# Nanobody edits at a helical site on a STAS/SEC14 domain protein

## Target and site

The target is a STAS/SEC14 domain-containing protein from Bacteroidota, possibly a single domain of the full protein. Its site is a helical surface that mixes hydrophobic, polar and charged side chains. The binder is a 112-residue nanobody (VHH).

Target: MKTVFEEDYLICHFDEESKVLHHIWKDKAKGDNFRKGLLKVYDTYIALKKDHPGLHWLADTRKLSVLPLADQQWLDDTWNELLFVQAGVKTHAVIIGDDAFAKYAMEKFKNTMNKRYASQQIKLETFVDEREAYDWFKKLNREG

Starting binder: EVQLVESGGGLVQAGGSLRLSCVASGITDDDYVMAWYRQPPGNERDWVATIVGSYTLYADSVKGRFTVSRDNAKNTLYLQMNSLEPEDTATYYCWDAWNSIWGQGTLVTVSS

Backbone model:
């Protein structure tokens, strides 16, 4: 696992063995830093995918605070299109907090994304810890 | 405020070429992800091509025929469209990811 960049609000790792681009939000992800961070991970994914087909996307959102409505709208209208259509991310995991609200919100997100992007044949899963996410990616690597 | 204005659309015969332009005003270094979409008559908008800094991405349906480029000195995004076919008929839209905004669109009609 190699750190490809770090900010005071976000750290991003590349695990070549597991084929995972893994970003971890910190508690200072506010304002423009949220969108800047995502676009920087996006740029990194595009650069790495050329040499690493099947690159997996892993987001650790456990320290990410509640986003302003404008950023939530941007995620829904813009970010998901960048990710699933334009970059062609096929396999995506999110590490969430182990609480009922986080689980409910993420289940709704999964259902919406599976419906909206059905033609892209994406696999989107949520986990409460990092180990489970990496086990899932290892399974996907064996199958594909 | 960011504004996007497309131009260069028109009527062209199949096999022909067109070059679309999108002049952007008010963009910043944070706007380094821009794209072209198209909306065929009676259909939803479909992604065509994206420029991400120095990288380019293309939808499978246009690879090898279309080229997206950017002139930063002129704040202009281009779409060079070659080997046009009737299924390329659509209104083409410029898009800025940072602000999540669209241009007004420019109509391309490809006759058989």
């Amino acid at each position: 696992m190699k750190t490809v960049f770090e900010e005071d609000y976000l750290i991003c790792h590349f695990d070549e063995e597991s084929k995972v681009l893994h970003h971890i939000w910190k508690d200072k992800a506010k304002g423009d830093n949220f969108r800047k961070g995502l676009l920087k991970v996006y740029d990194t994914y595009i650069a790495l995918k050329k040499d690493h087909p099947g690159l997996h996307w892993l987001a650790d959102t456990r320290k990410l605070s509640v986003l302003p409505l404008a950023d939530q709208q941007w995620l829904d209208d813009t970010w998901n299109e960048l990710l699933f259509v334009q970059a062609g991310v096929k396999t995506h995991a999110v590490i969430i907090g182990d609480d009922a609200f986080a689980k409910y919100a993420m289940e709704k997100f999964k259902n919406t994304m599976n419906k909206r992007y059905a033609s892209q044949q994406i696999k989107l899963e949520t986990f409460v810890d990092e180990r489970e996410a990496y086990d899932w990616f290892k399974k996907l690597n064996r199958e594909g | 405020e960011v504004q996007l204005v497309e131009s260069g659309g028109g009527l062209v015969q199949a096999g022909g070429s067109l070059r679309l332009s999108c002049v952007a005003s008010g963009i910043t270094d944070d706007d380094y992800v821009m794209a072209w979409y198209r909306q065929p008559p009676g259909n939803e908008r479909d992604w065509v091509a994206t420029i991400v800094g120095s990288y380019t991405l293309y939808a499978d349906s246009v690879k090898g025929r279309f080229t997206v480029s950017r002139d930063n000195a002129k704040n202009t995004l281009y779409l060079q469209m070659n080997s046009l076919e009737p299924e390329d008929t659509a209104t083409y839209y410029c898009w800025d990811a940072w602000n999540s905004i669209w241009g007004q669109g420019t109509l391309v009609t490809v006759s058989s």

All structures and outcomes here come from a structural model and, however plausible, have not been verified by measurement. Residues are numbered sequentially along each chain, not by an antibody scheme.

At the start, the binder's CDR1 lies against target L39 and Y42, and its CDR2 covers the stretch from target Y42 to K50. CDR3 reaches from target R35 across to W74, T78 and L82, while binder Y37, W47 and T50 surround target Q86. Each variant is built on, and compared with, the best design so far, called the reference. Edits always refer to the binder.

## Hydroxyl groups in CDR2 and CDR3

T50E replaces a CDR2 threonine that hydrogen-bonds to target Q86. After this edit, the binder is predicted to hold the target far more loosely than the reference does. No reliable bound arrangement emerges, but a longer, charged side chain may fit poorly among the residues around Q86.

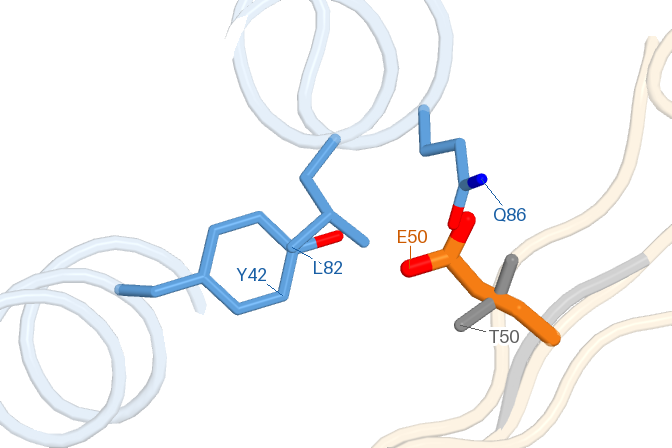
T50E overlaid on the reference pose near target Y42, L82 and Q86, with the old side chain gray, the new one orange and target residues blue. Throughout, dashed lines are the polar contacts of just the one model drawn; the discussion ignores those that don't recur across predictions.

S100D changes a CDR3 serine that hydrogen-bonds to target T78. With aspartate in place, modelled binding is much weaker. The binder's placement is uncertain, so repulsion from nearby target D77 is only a possible cause.

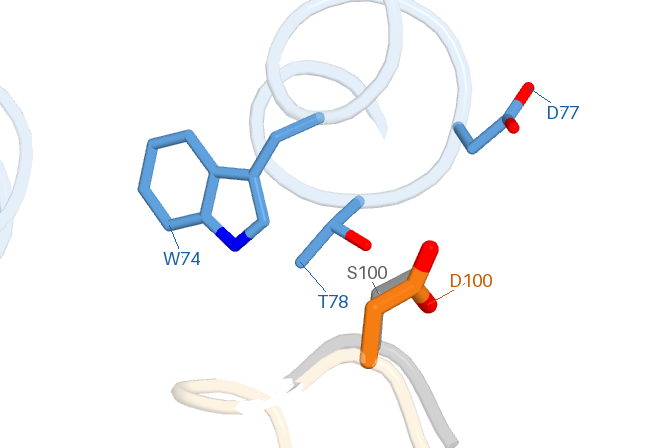
S100D overlaid on the reference pose, with target W74, D77 and T78.

S100G removes the same serine's side chain, and with it the hydroxyl that meets T78. The model suggests that this leaves affinity lower than before, again without a dependable pose. Glycine may make the end of the loop too flexible.

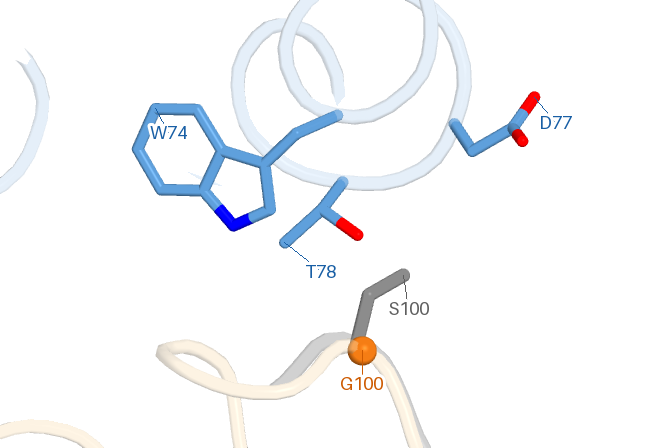
S100G beside target W74, D77 and T78.

## CDR2 and CDR3 against the helix faces

Y55D replaces a CDR2 tyrosine that rests against target I46, A47 and K50. After this edit, the binder is expected to grip more tightly, and the variant becomes the reference. D55 keeps the I46 contact and forms a salt bridge with K50. That pairing probably outweighs both the lost ring and the closeness of the like-charged target D43.

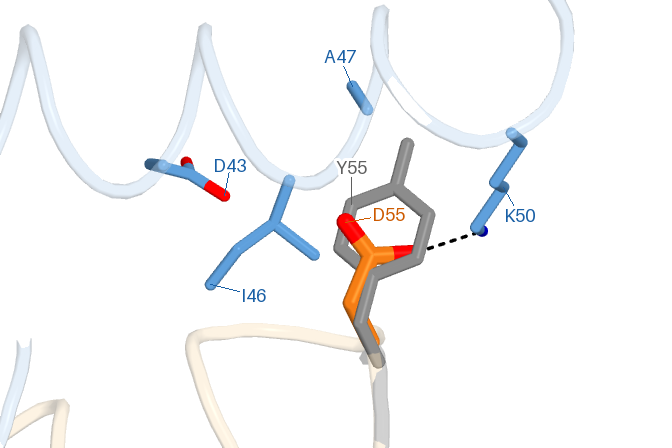
Y55D with target D43, I46, A47 and K50.

L57Q alters a CDR2 leucine that lies against target I46 and Q86. With glutamine there, predicted binding is far weaker. The model cannot place the binder with confidence; a polar amide is probably a poor partner for the hydrocarbon side chain of I46.

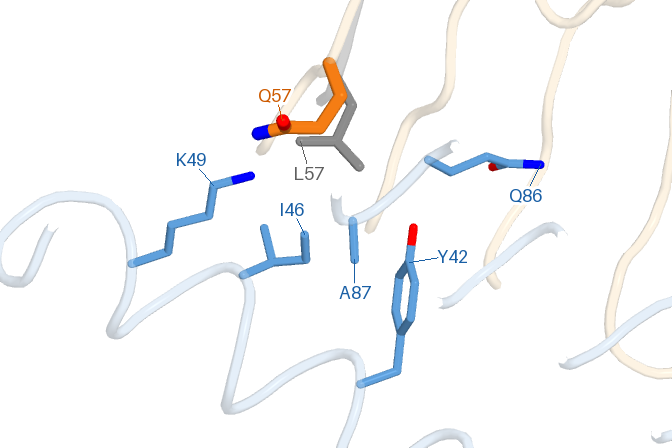
L57Q with target Y42, I46, K49, Q86 and A87.

A97I enlarges a CDR3 alanine that touches target L82 and hydrogen-bonds through its backbone to target W74. The model suggests that this leaves affinity much lower. Both contacts persist, and binder W47 even gains a hydrogen bond to target Q86, so the contacts do not explain the loss. The branched side chain may strain the loop.

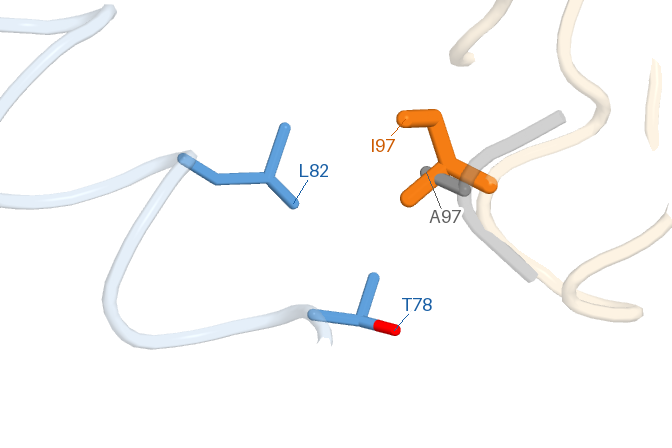
A97I beside target T78 and L82.

L57N puts a short amide in place of the leucine that meets target I46 and Q86. After this edit, the computed hold on the target is far looser, with no trustworthy pose. Asparagine is close to leucine in size and shape, which points to polarity as the likely problem.

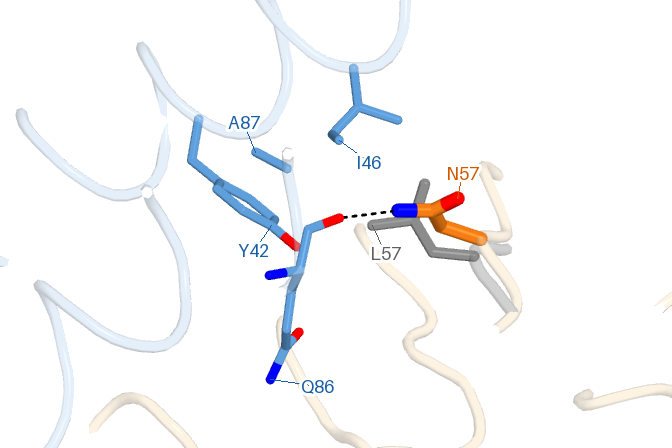
L57N with target Y42, I46, Q86 and A87.

L57K gives the same position beside I46 and Q86 a long, positive side chain. With lysine, the binder is predicted to bind much more weakly, and its position is again unresolved. Lysine's flexible hydrocarbon stem apparently cannot stand in for leucine.

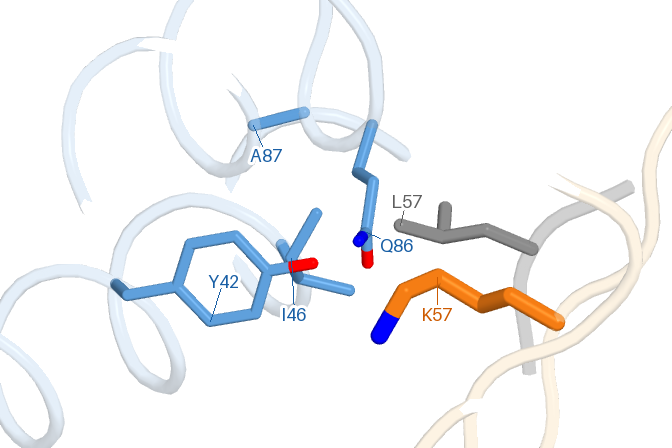
L57K with target Y42, I46, Q86 and A87.

## The CDR1 edge and the surface around target L82

D30S changes a CDR1 aspartate that only grazes target K36. The model suggests that affinity stays about where it was, and the edit is not kept. S30 makes no lasting contact with the target, so this peripheral position seems to contribute little in this reference.

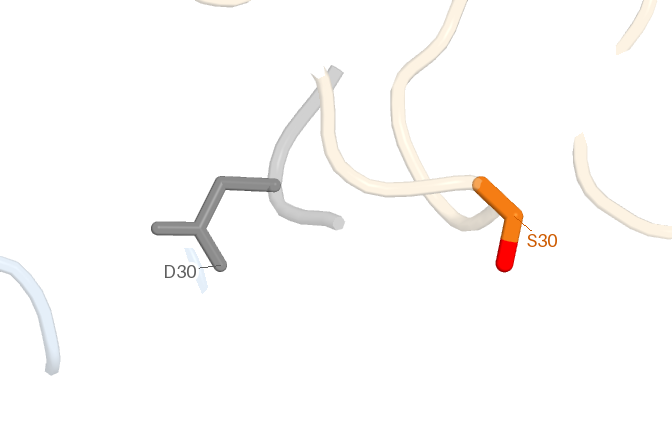
D30S, with the earlier binder overlaid on the new pose and no target residue near enough to draw.

A97P introduces a ring at the alanine that contacts target W74 and L82. After this edit, the binder is expected to hold on more loosely. Both contacts remain and binder D55 settles against target K50, so the contacts again offer no explanation. Together with A97I, the result suggests that this position prefers a small side chain.

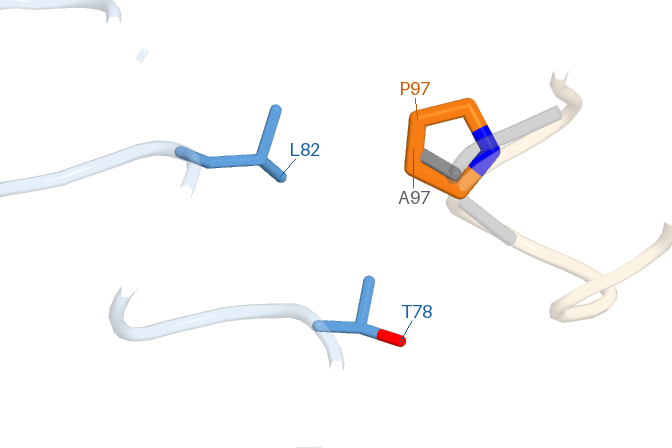
A97P beside target T78 and L82.

W95A removes a CDR3 indole that covers target T78 and L82. Without it, modelled binding is far weaker and no convincing complex forms. Alanine probably leaves a gap over this largely nonpolar patch.

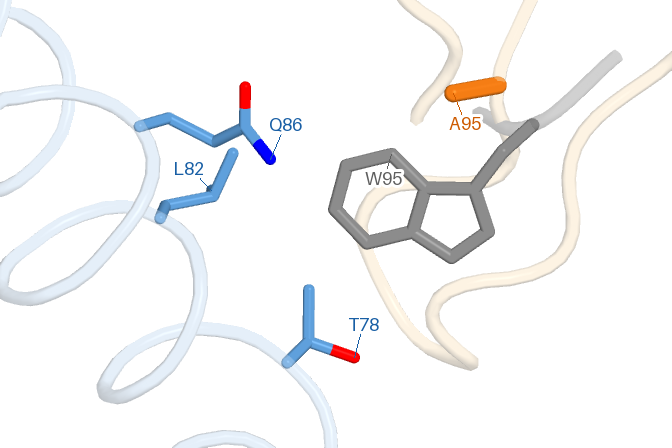
W95A with target T78, L82 and Q86.

T50Y places an aromatic ring where threonine hydrogen-bonds to target Q86. The model suggests a large drop in affinity and gives no reliable pose. Tyrosine retains a hydroxyl but carries it much farther out, and the ring may crowd the site.

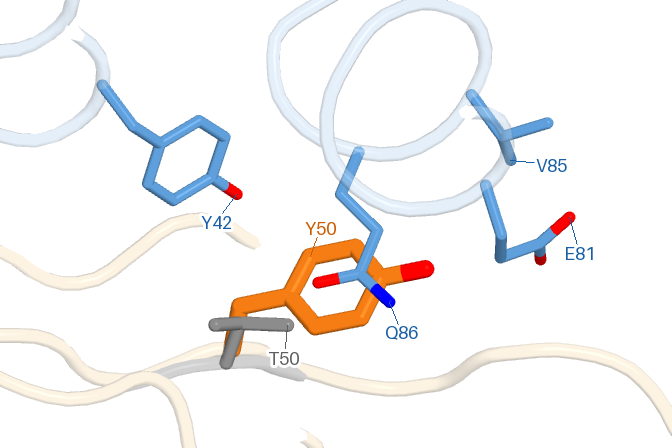
T50Y overlaid on the reference pose, with target Y42, E81, V85 and Q86.

## CDR3 near target R35 and CDR2 near target Q86

W98L shrinks a CDR3 tryptophan that touches target D32, R35, K36 and L39 and makes backbone hydrogen bonds with target R35 and W74. After this edit, the binder is predicted to hold on far more tightly, and the reference now carries Y55D/W98L.

L98 keeps the backbone bond to R35 and still nestles against R35, K36 and L39, but gives up D32 and W74. Elsewhere, binder V33 reaches target L39 and binder W47 hydrogen-bonds to target Q86, while binder A97 loses touch with target L82. The smaller hydrophobic side chain plausibly lets the whole binder seat better.

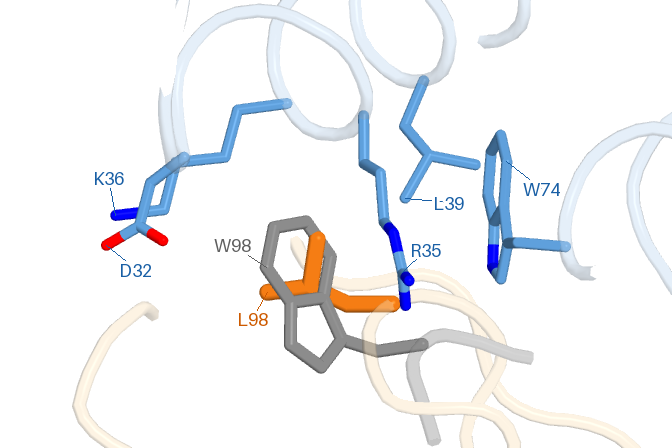
W98L with target D32, R35, K36, L39 and W74.

L57Q returns on this new reference, again replacing the leucine against target I46 and Q86. With glutamine in place, expected binding is much weaker. Q57 touches I46 and hydrogen-bonds to target Y42 and the backbone of Q86, but binder V33 loses its contact with Y42. The new hydrogen bonds probably do not repay the cost of taking an amide out of water and losing leucine's nonpolar surface.

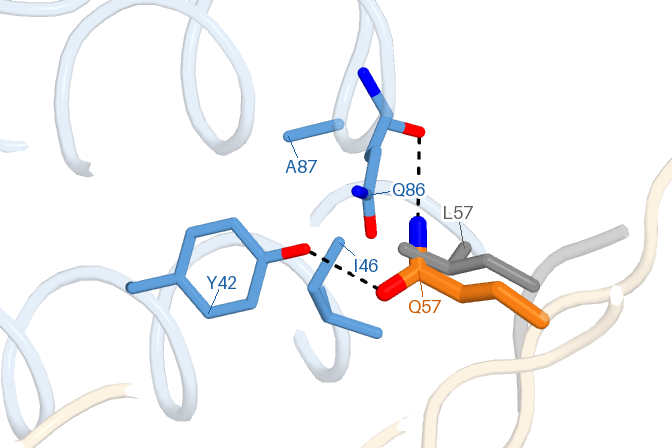
L57Q on the Y55D/W98L binder, with target Y42, I46, Q86 and A87.

T50E is also repeated, replacing the threonine bonded to target Q86. The model suggests that it leaves affinity lower than the reference's. E50 lies against target Y42 and Q86 and hydrogen-bonds to Y42, but neither it nor binder W47 now bonds to Q86. The longer side chain appears to disturb the network around that glutamine.

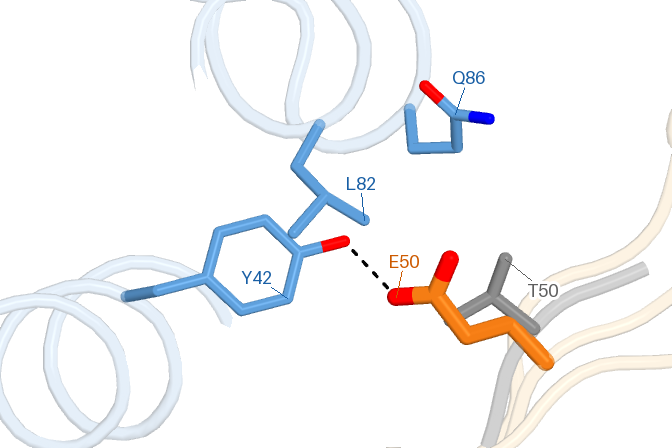
T50E on the Y55D/W98L binder, with target Y42, L82 and Q86.

N99Q lengthens a CDR3 asparagine that just brushes target R35. After this edit, the computed hold is about as tight as before, and the reference is unchanged. Q99 is equally marginal to R35, which likely explains why the extra methylene matters little.

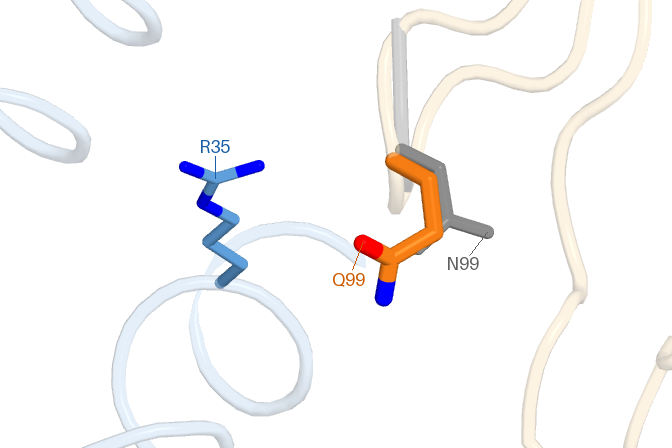
N99Q beside target R35.

T50Y again swaps the threonine at target Q86 for a large ring, now alongside L98. With tyrosine there, the binder is predicted to bind far more weakly and has no well-defined placement. Every replacement tried at this position is consistent with a space suited to a small side chain.

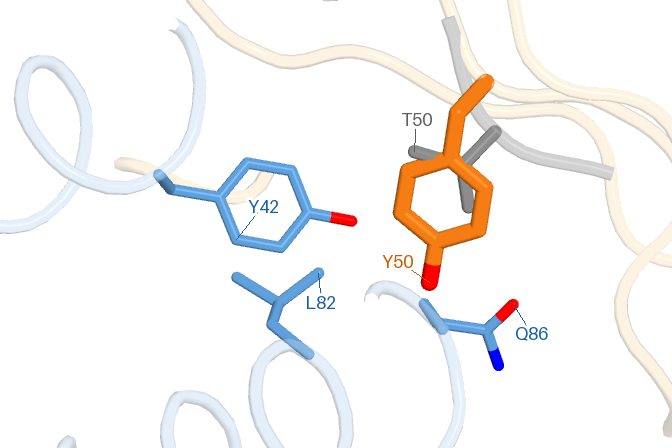
T50Y on the Y55D/W98L binder, with target Y42, L82 and Q86.

S100P replaces the serine that hydrogen-bonds to target T78 with a rigid ring. The model suggests that this leaves affinity higher than before, and the edit is kept. P100 gives up the T78 bond and leans on target W74. Binder Y32 also regains its contact with target L39 and hydrogen-bonds to the backbone of target L39 and K40. The serine's bond is thus dispensable in this background. Proline probably helps by stiffening the loop and offering nonpolar surface, which neither glycine nor aspartate does.

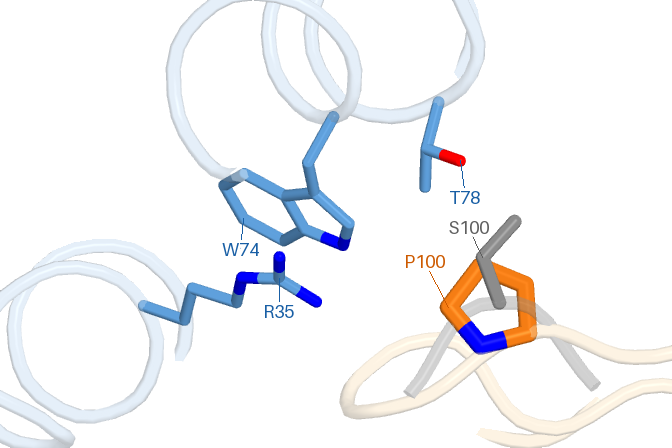
S100P with target R35, W74 and T78.

## The assembled interface

The best design overall carries Y55D/W98L/S100P. It is predicted to bind far more tightly than the starting nanobody, and its interface is modelled with confidence.

Final binder: EVQLVESGGGLVQAGGSLRLSCVASGITDDDYVMAWYRQPPGNERDWVATIVGSDTLYADSVKGRFTVSRDNAKNTLYLQMNSLEPEDTATYYCWDALNPIWGQGTLVTVSS

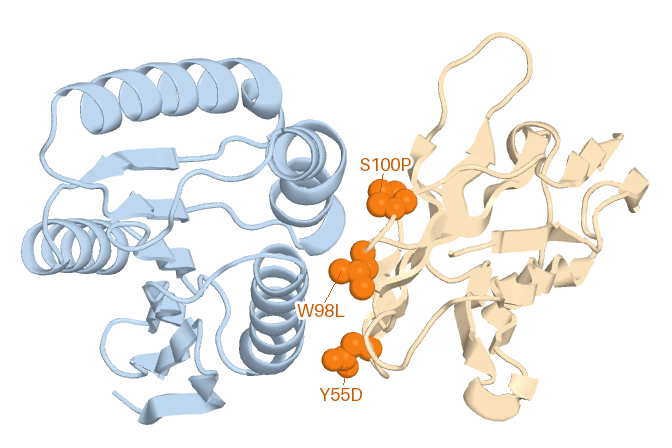
The final complex, with the target pale blue, the binder pale orange and the side chains that differ from the start as orange spheres.

## What the target wants from a binder

The predictions favor hydrophobic cover on the helices, sized to each spot: binder W95 over target T78 and L82, leucine at 57 against target I46, and leucine rather than tryptophan at 98 beside target R35, K36 and L39. In CDR3 they also favor a small alanine at 97 and a proline at 100 against target W74. Binder Y32, V33 and V52 complete the surface over target L39, Y42 and D43, although these positions are not varied.

Among polar contacts, the model favors a compact threonine at 50, which joins framework Y37 and W47 in hydrogen-bonding to target Q86, and an aspartate at 55 facing target K50. Positions 30 and 99 tolerate the edits tried, though binder D30 forms a salt bridge with target K36 in the final model.

The predictions argue against polar or charged residues at 57, long or bulky ones at 50, larger ones at 97, trimming W95 to alanine, and aspartate or glycine at 100. At this site, a side chain's fit appears to matter more than the extra contacts it brings.